Scientist: The target is a probable endonuclease 4 from unclassified Candidatus Omnitrophota: MRLGVHVPIAGGLLEAVARAQRLSCTTMQIFSRSPRGGPAPALSCEMAGQFDRARRSAGLEPLAVHGPYIINLASPEPAMWQQSLRLYREEYARCTALKAQYLVTHVGSPRGDAEAPAIARVAEAVSQTLESCDSDVMILLENTAGSGQGLGCRFEQLAGIRAQVRDQRRVGVCLDTAHSFAAGYAIHTAQGLQRTLEEFDRTVGLAHLKLVHLNDSKVPFEARVDRHWHIGQGHIGSEAFGRIVTHASLSHLPFILETPKSTEADDQRNLAAVRRLAAGSSAPRPRTMKRRTHAAARR

The starting design is an 84-residue minibinder: GSDDDDLNKAMREFFQGGDDAPFERFLERLKSDPELFKAFKAFLKEQGVILNVVDDIIDFLRNMRNGLDEDPEFAKAVFKFMMQ

In silico complex, binder last:
């Protein structure tokens, strides 16, 4: 299982690797700069090379970079859209230098404008960014909770954006569990998880799902508010996370926690919770006729 | 601990604690009070954040809760503004 957390880069990129190592992570996510945007620190080829070597030596793969919070690629205001595009292109170039596999992207909000033009603006921004440099970095569209009429709370919207990007092969999806739950996807039940993944497959296609953000929810089902919480302590709950991390369509994907870090032990506790759930220690195995398949595998 | 440790704890409780009501009340005030919006926008500009539409600022503040450790001095400055 590829499991990690979003790691602060305060103290430098090599310190972020050390933090992930101390937590026994096998993948990681970072911001390449302060999420408030502002001027990015210079990123020398030497520093990027040191980071890449340290990360790979620590077994931290894939690397995901989360885009800064201030961008709105769906903005109907031309100045905001152009500012967002400039920052996004810069971030893509930084991801390329860092040798990230993924740039994770909040798709933005139309701010009361119609959905179809908003989808087109996001797709155009993504297309121009992919065309801005020679890179292997894949852009991942992240689903949203739907607060403030935000785009991306329905899988059809993500599929619509992908369909309009000129190089669709370079665009995948990151699925956030707290956003899904808050947006009305009932992932907290076994049937709801199955229906959610079937709907995702029918709209986006499971082949384009590349990363899962594992976050419990402090808010109730369908609240349409993004409030991450500790695994098993929110409204999604431990049993649901056990089904998620062991699901045949998901278990091969990297899992990144974006849970609160109120104390240094919070990441350790949340990672331990996910590791226990992935080991399947919460329920007895059924004693069915299909036990023969398990016996054959033991040989 | 120190006064800085106490401030950091209060800030984390405000942004990441269990009670969202004070945070949500500030967001409502930003929408309804043009003088507060103007002052907060100017404060954000001093901090290097240039956002001109109130809903873009609100989305930024909601997301910032997940980035407190990336820029703790900025997060403390925002918290102090919001509590005045």
């Amino acid at each position: 299982m590829r499991l990690g957390v979003h790691v602060p880069i305060a103290g430098g990129l090599l310190e972020a690797v050390a933090r992930a190592q101390r937590l026994s992570c096998t993948t990681m996510q970072i911001f390449s700069r302060s999420p408030r945007g502002g001027p990015a620190p210079a990123l020398s080829c030497e520093m990027a090379g040191q980071f890449d070597r340290a990360r790979r030596s620590a077994g931290l793969e894939p690397l995901a970079v989360h885009g800064p919070y201030i961008i709105n690629l769906a903005s109907p205001e031309p100045a905001m859209w152009q500012q967002s595009l400039r920052l996004y292109r810069e971030e893509y170039a930084r991801c390329t230098a860092l040798k990230a596999q993924y740039l994770v992207t909040h798709v933005g909000s139309p701010r009361g404008d119609a959905e179809a033009p908003a989808i087109a603006r996001v797709a155009e921004a993504v297309s121009q960014t992919l065309e801005s440099c020679d890179s292997d970095v894949m852009i991942l569209l992240e689903n949203t909770a739907g607060s403030g009429q935000g785009l991306g709370c329905r899988f059809e919207q993500l599929a619509g954006i992908r369909a309009q990007v000129r190089d669709q092969r370079r665009v995948g999806v990151c699925l956030d569990t707290a956003h899904s739950f808050a947006a009305g996807y009932a992932i907290h039940t076994a049937q709801g998880l199955q229906r959610t993944l079937e709907e995702f497959d029918r709209t986006v296609g499971l082949a384009h799902l590349k990363l899962v953000h594992l976050n419990d929810s402090k808010v109730p089902f369908e609240a349409r508010v993004d409030r991450h919480w500790h695994i098993g302590q929110g409204h999604i709950g431990s049993e649901a996370f056990g089904r998620i991390v062991t699901h045949a369509s998901l278990s091969h994907l990297p899992f990144i926690l974006e849970t609160p870090k109120s104390t240094e032990a919070d990441d350790q506790r949340n990672l331990a919770a996910v590791r226990r759930l992935a080991a399947g220690s919460s329920a007895p195995r059924p004693r069915t006729m299909k036990r023969r398949t398990h016996a054959a595998a033991r040989r | 601990g120190s006064d800085d440790d106490d401030l950091n704890k209060a800030m984390r409780e405000f942004f990441q604690g269990g009670d969202d009501a004070p945070f949500e009340r500030f967001l409502e005030r930003l929408k309804s009070d043009p003088e507060l919006f103007k002052a907060f926008k100017a404060f954000l500009k001093e901090q290097g954040v240039i956002l001109n539409v109130v809903d873009d600022i609100i989305d930024f503040l909601r997301n910032m809760r997940n980035g407190l450790d990336e820029d703790p001095e900025f997060a403390k400055a925002v918290f102090k503004f919001m509590m005045q």

Where does it sit?

Colleague: Mostly on target loops, which offer nonpolar surfaces at F31, P35, Y69 and I70 and positive charges at R36, R111 and R227. All structures and changes in binding here are computed, not measured.

Scientist: What about D69T with F74A? Binder loop residue D69 touches target P8, and F74 in helix 5 lies against target R36.

Colleague: That mutant ranks lower than the start. T69 meets target K261 instead, while A74 still reaches R36. Losing the aromatic surface may matter, but neither mutation is isolated.

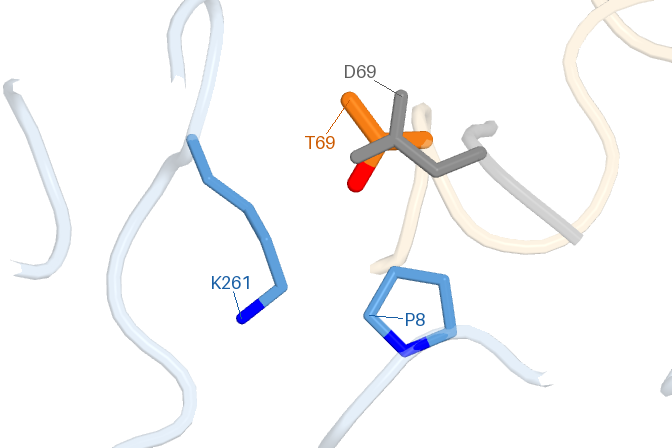
D69T near target P8 and K261, with the old side chain gray, the new orange and target residues blue. Throughout, dashed lines are the polar contacts of just the one model drawn; some don't hold up in repeat predictions, and the text doesn't count them.

Scientist: And the loop mutations G18E and V53H? G18 grazes target K218 and R227, and V53 grazes target E77.

Colleague: The modelled interface improves, making this the running best. E18 forms a salt bridge with target K218, and H53 rests against target R111. Both plausibly help by turning marginal contacts into fuller ones.

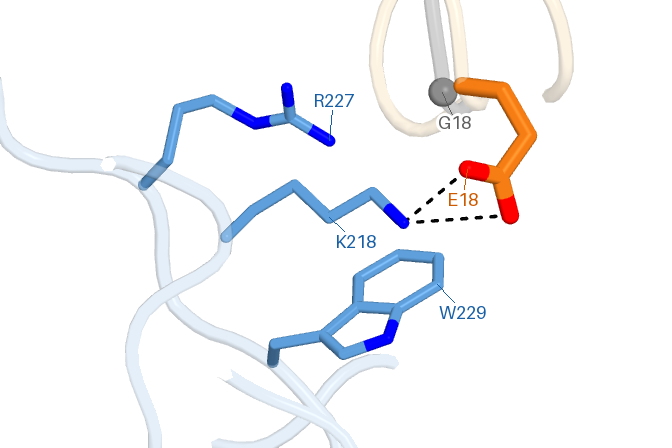
G18E with target K218, R227 and W229.

Scientist: Suppose we add D20A, N63Q, G67F and E70A. D20 in helix 2 pairs with target R227, and N63 in helix 4 contacts target Y69. In the following loop, G67 brushes that tyrosine, while E70 touches target P8, I9, F31 and P35.

Colleague: This ranks higher, and all four join the running best. F67 nestles among target H6, F31, Y69 and E258, and Q63 hydrogen-bonds to target H106. The alanines keep some packing but lose polar bonds. Filling the space beside glycine probably helps, though the credit cannot be divided.

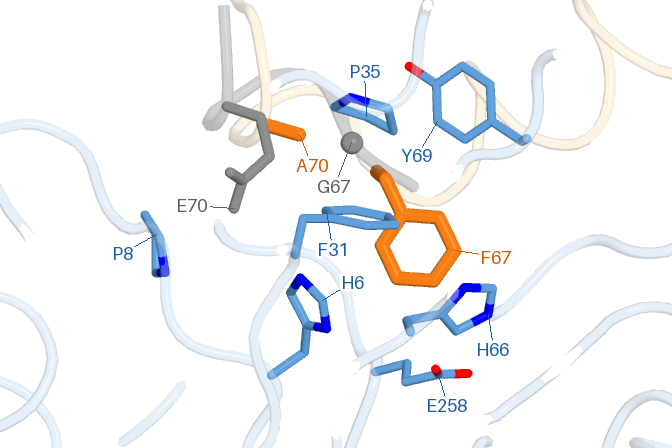
E70A and G67F with target H6, F31, P35, Y69 and E258.

Scientist: What of R12K in helix 1, with D59N, F60A and N66Q in helix 4? R12 touches target S262, D59 grazes target S109, F60 covers target R36, Y69 and I70, and N66 hydrogen-bonds to target D226 and H228.

Colleague: Together they are predicted to be neutral, so the running best stands. A60 retains target Y69, and Q66 still bonds to H228. New contacts from binder E18 to target R227 and W229 may offset the losses.

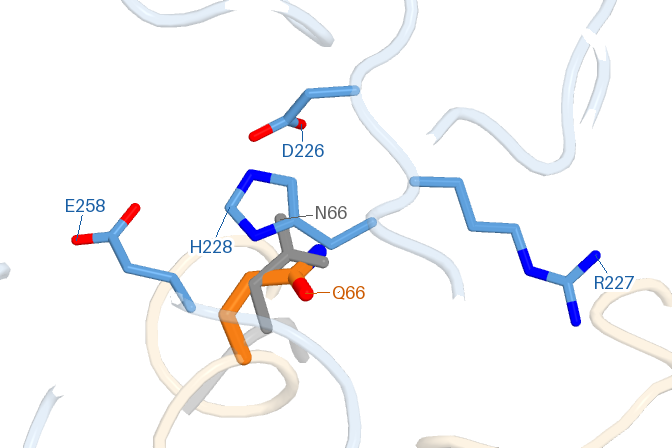
N66Q beside target D226 and H228.

Scientist: How about F15M, E18D, D56F and F67W? F15 in helix 1 grazes target R227, E18 pairs with target K218, D56 in helix 4 bonds to target N72 and R111, and F67 occupies the pocket by target F31.

Colleague: The modelled interface deteriorates. D18 and W67 keep the same partners, but F56 trades its polar bonds for packing against target E77, M80 and R111. That trade, or tryptophan's bulk, could be responsible.

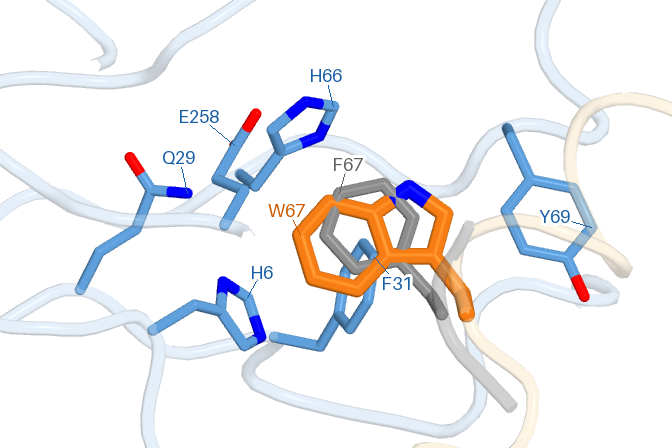
F67W among target H6, F31, Y69 and E258.

Scientist: And Q63N with A70D? Q63 contacts target Y69 and H106, and A70 sits against target F31 and P35.

Colleague: The pair is predicted to be deleterious. The shorter N63 no longer reaches H106. D70 gains a hydrogen bond to target H6, but placing a charge among nonpolar neighbours may cost more than that returns.

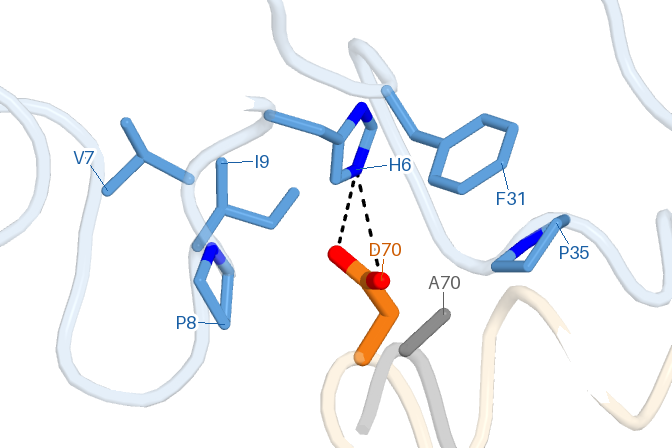
A70D near target H6, P8, F31 and P35.

Scientist: What happens with R12K and M64I? R12 touches target S262, and M64 in helix 4 leans on target Y69.

Colleague: It ranks lower. Both contacts persist, but binder Q63 loses target H106, and binder N66 loses its bond to the target D226 backbone. Branched isoleucine may disturb how the helix sits.

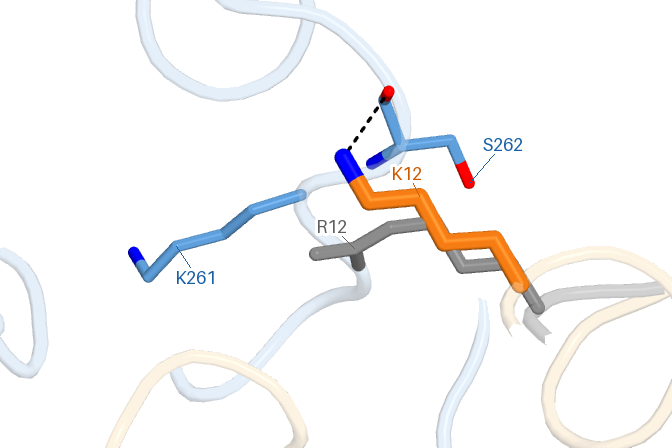
R12K beside target K261 and S262.

Scientist: Take R12K again, beside target S262, now with A20D, where alanine touches target R227.

Colleague: The ranking is about unchanged. K12 bonds to the backbone of target K261, and D20 regains its salt bridge, with no evident net benefit. This points to M64I as the likelier problem in the previous mutant.

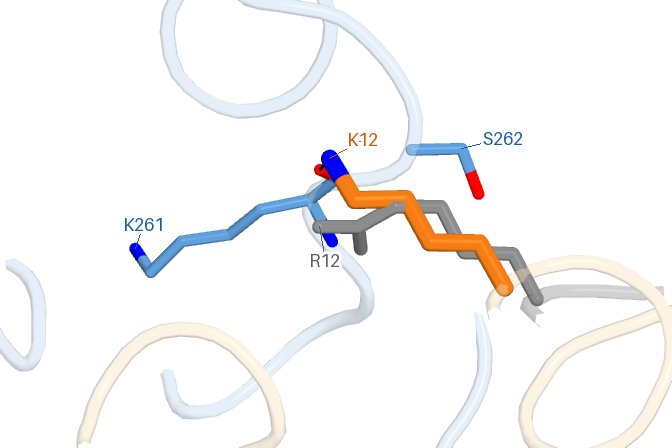
R12K with target K261 and S262.

Scientist: What about N66F and F67M? N66 bonds to target D226 and H228, while F67 contacts target H6, F31, Y69 and E258.

Colleague: They are predicted to be deleterious. F66 takes over target F31 and Y69, and M67 shifts to target P35 and R36. Losing asparagine's hydrogen bonds may let this segment slip.

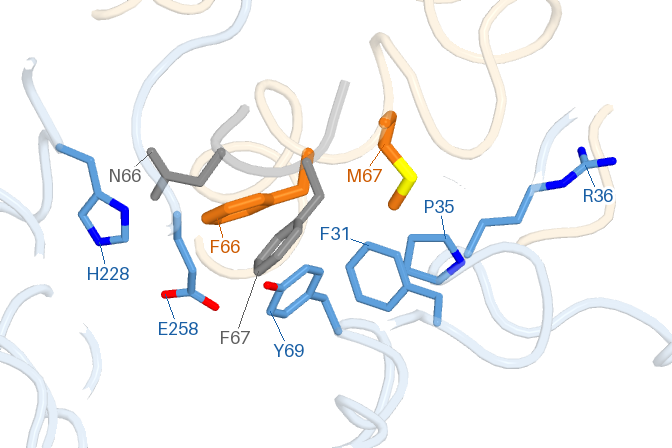
N66F and F67M near target F31, P35, R36 and Y69, with the old binder laid onto the new pose.

Scientist: Consider E18R, F60H, R65P and N66F. E18 pairs with target K218, F60 covers target R36, Y69 and I70, R65 lies against target R227, and N66 bonds to target D226 and H228.

Colleague: This mutant ranks far lower. The salt bridge and asparagine's hydrogen bonds disappear, and P65 has no stable partner. R18 puts positive charge beside a lysine, and proline may distort helix 4, so several penalties probably combine.

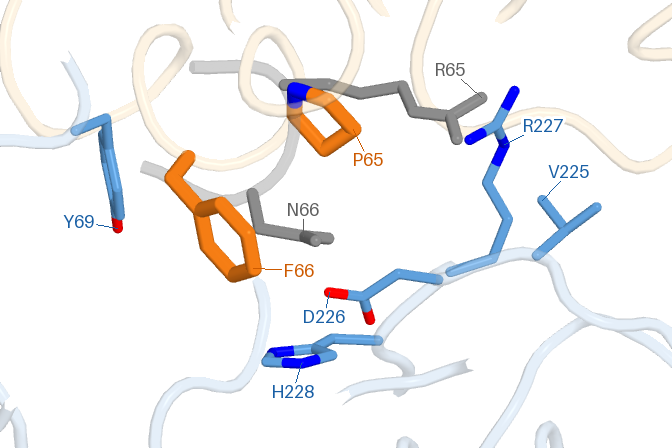
N66F and R65P near target Y69, D226, R227 and H228.

Scientist: And Q47H with F60M? Q47 in helix 3 makes a backbone hydrogen bond with target R36, which F60 also touches.

Colleague: The predicted effect is neutral. H47 keeps that bond, while M60 touches only target Y69. Apparently the ring at binder position 60 is dispensable.

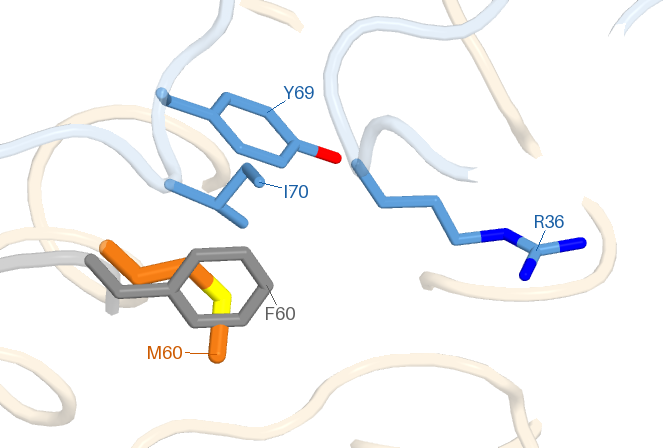
F60M with target R36, Y69 and I70.

Scientist: How do Q16L, G48D, V49S and N66Y fare? Q16 in helix 1 touches target P260. Loop residue G48 grazes target R36, V49 rests against it, and N66 bonds to target D226 and H228.

Colleague: The modelled interface deteriorates sharply. L16 adds target K261 and S262, but S49 has no steady contact, Y66 loses D226, and binder Q63 loses target H106. Lost packing and polar anchoring may both contribute.

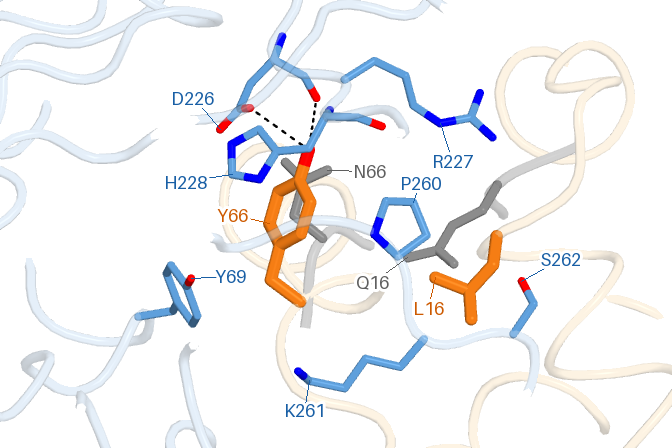
N66Y and Q16L near target Y69, D226, H228 and P260.

Scientist: What if A20D and F60M come together? A20 touches target R227, and F60 spans target R36, Y69 and I70.

Colleague: That ranks about level with the running best. D20 forms a salt bridge with R227 and M60 keeps Y69, again suggesting two tolerant positions.

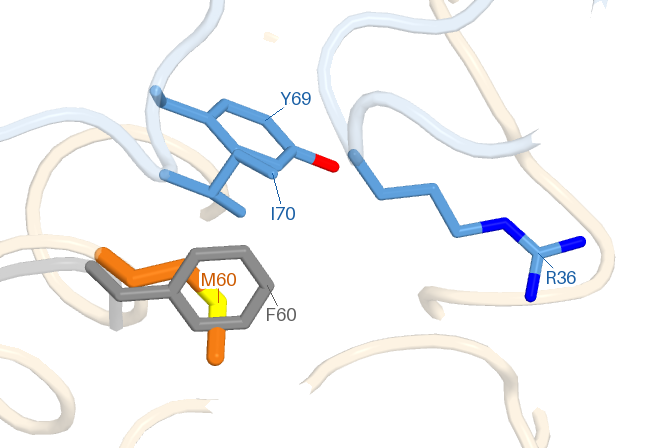
F60M beside target R36, Y69 and I70.

Scientist: And R12Y with V49I? The old residues touch target S262 and R36, respectively.

Colleague: The modelled interface holds steady. Y12 adds target K261, and I49 keeps R36, as might be expected of a similar nonpolar side chain.

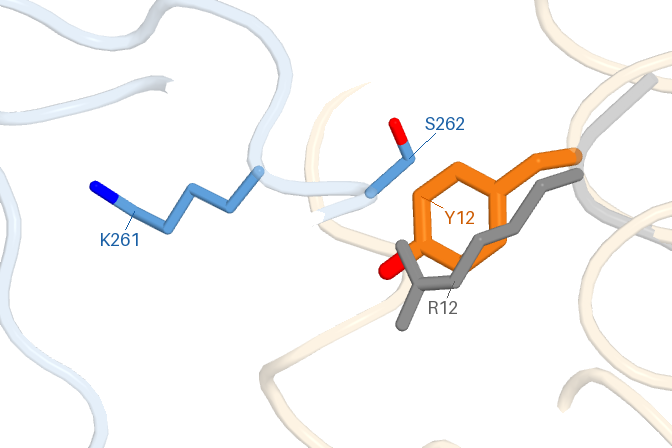
R12Y near target K261 and S262.

Scientist: What about R12K, by target S262, with A70Y, where alanine meets target F31 and P35?

Colleague: It is predicted to be neutral. Y70 also reaches target H6, V7, P8 and K261, but binder F67 loses H6. The rings may compete for space, cancelling any gain.

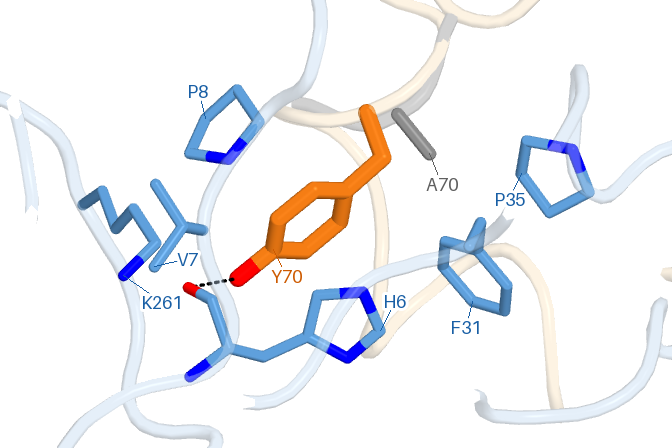
A70Y among target H6, P8, F31, P35 and K261.

Scientist: And Q47T with F67L? Q47 has its backbone bond to target R36, and F67 contacts target H6, F31, Y69 and E258.

Colleague: The pair is predicted to be strongly deleterious. T47 keeps the bond, and L67 loses only Y69. Some neutral mutants lose that too, so contacts alone don't explain the drop. Leucine may fill the pocket less well than a flat ring.

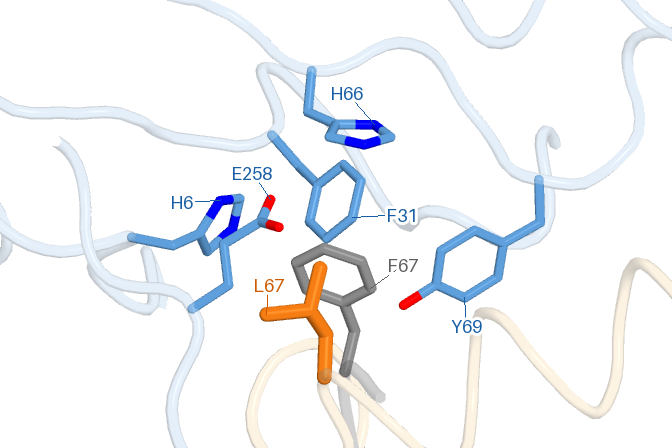
F67L among target H6, F31, Y69 and E258.

Scientist: What of the loop mutations G48Y and D71S? G48 grazes target R36, while D71 forms a salt bridge with it and hydrogen-bonds to target S34.

Colleague: That ranks far lower, and the binder cannot be placed reliably, so there are no new contacts to interpret. Crowding R36 or removing its charge partner are possible causes.

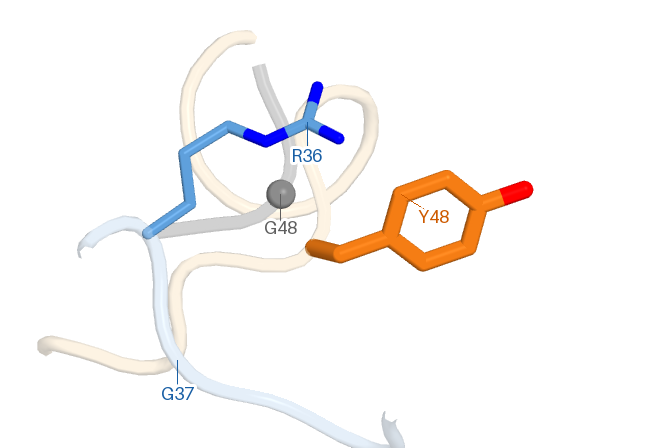
G48Y near target R36 and G37.

Scientist: Which design is best overall?

Colleague: The one carrying G18E, D20A, V53H, N63Q, G67F and E70A, which ranks higher than the start and has a confidently predicted interface: GSDDDDLNKAMREFFQGEDAAPFERFLERLKSDPELFKAFKAFLKEQGVILNHVDDIIDFLRQMRNFLDADPEFAKAVFKFMMQ

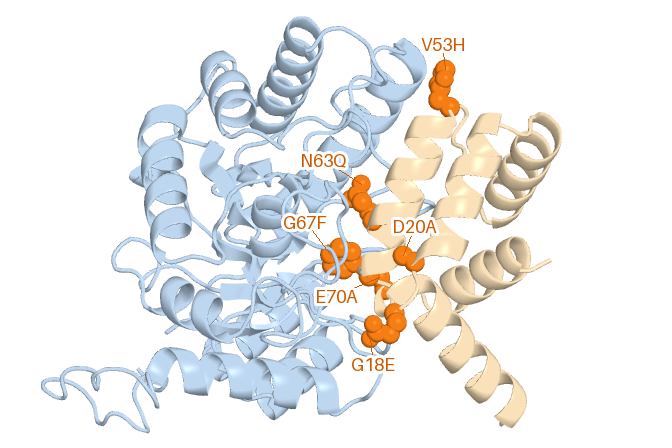
The final complex, with the target pale blue, the binder pale orange and side chains differing from the start as orange spheres.

Scientist: So what does this target want from a binder?

Colleague: The predictions favor an interface centred on helix 4 and the following loop, although grouped mutations leave individual roles inferred. That means phenylalanine at 67 for the pocket by target F31, amides at 63 and 66 for target H106, D226 and H228, and methionine at 64 against target Y69. Around these, they favor acidic residues at 18, 56 and 71 facing target K218, R111 and R36, histidine at 53, a nonpolar residue at 49 and an uncharged one at 70.

Binder positions 12, 20 and 60 appear tolerant. The changes to avoid are aromatics at 66, replacements for F67, proline at 65, positive charge at 18 and larger residues at 48.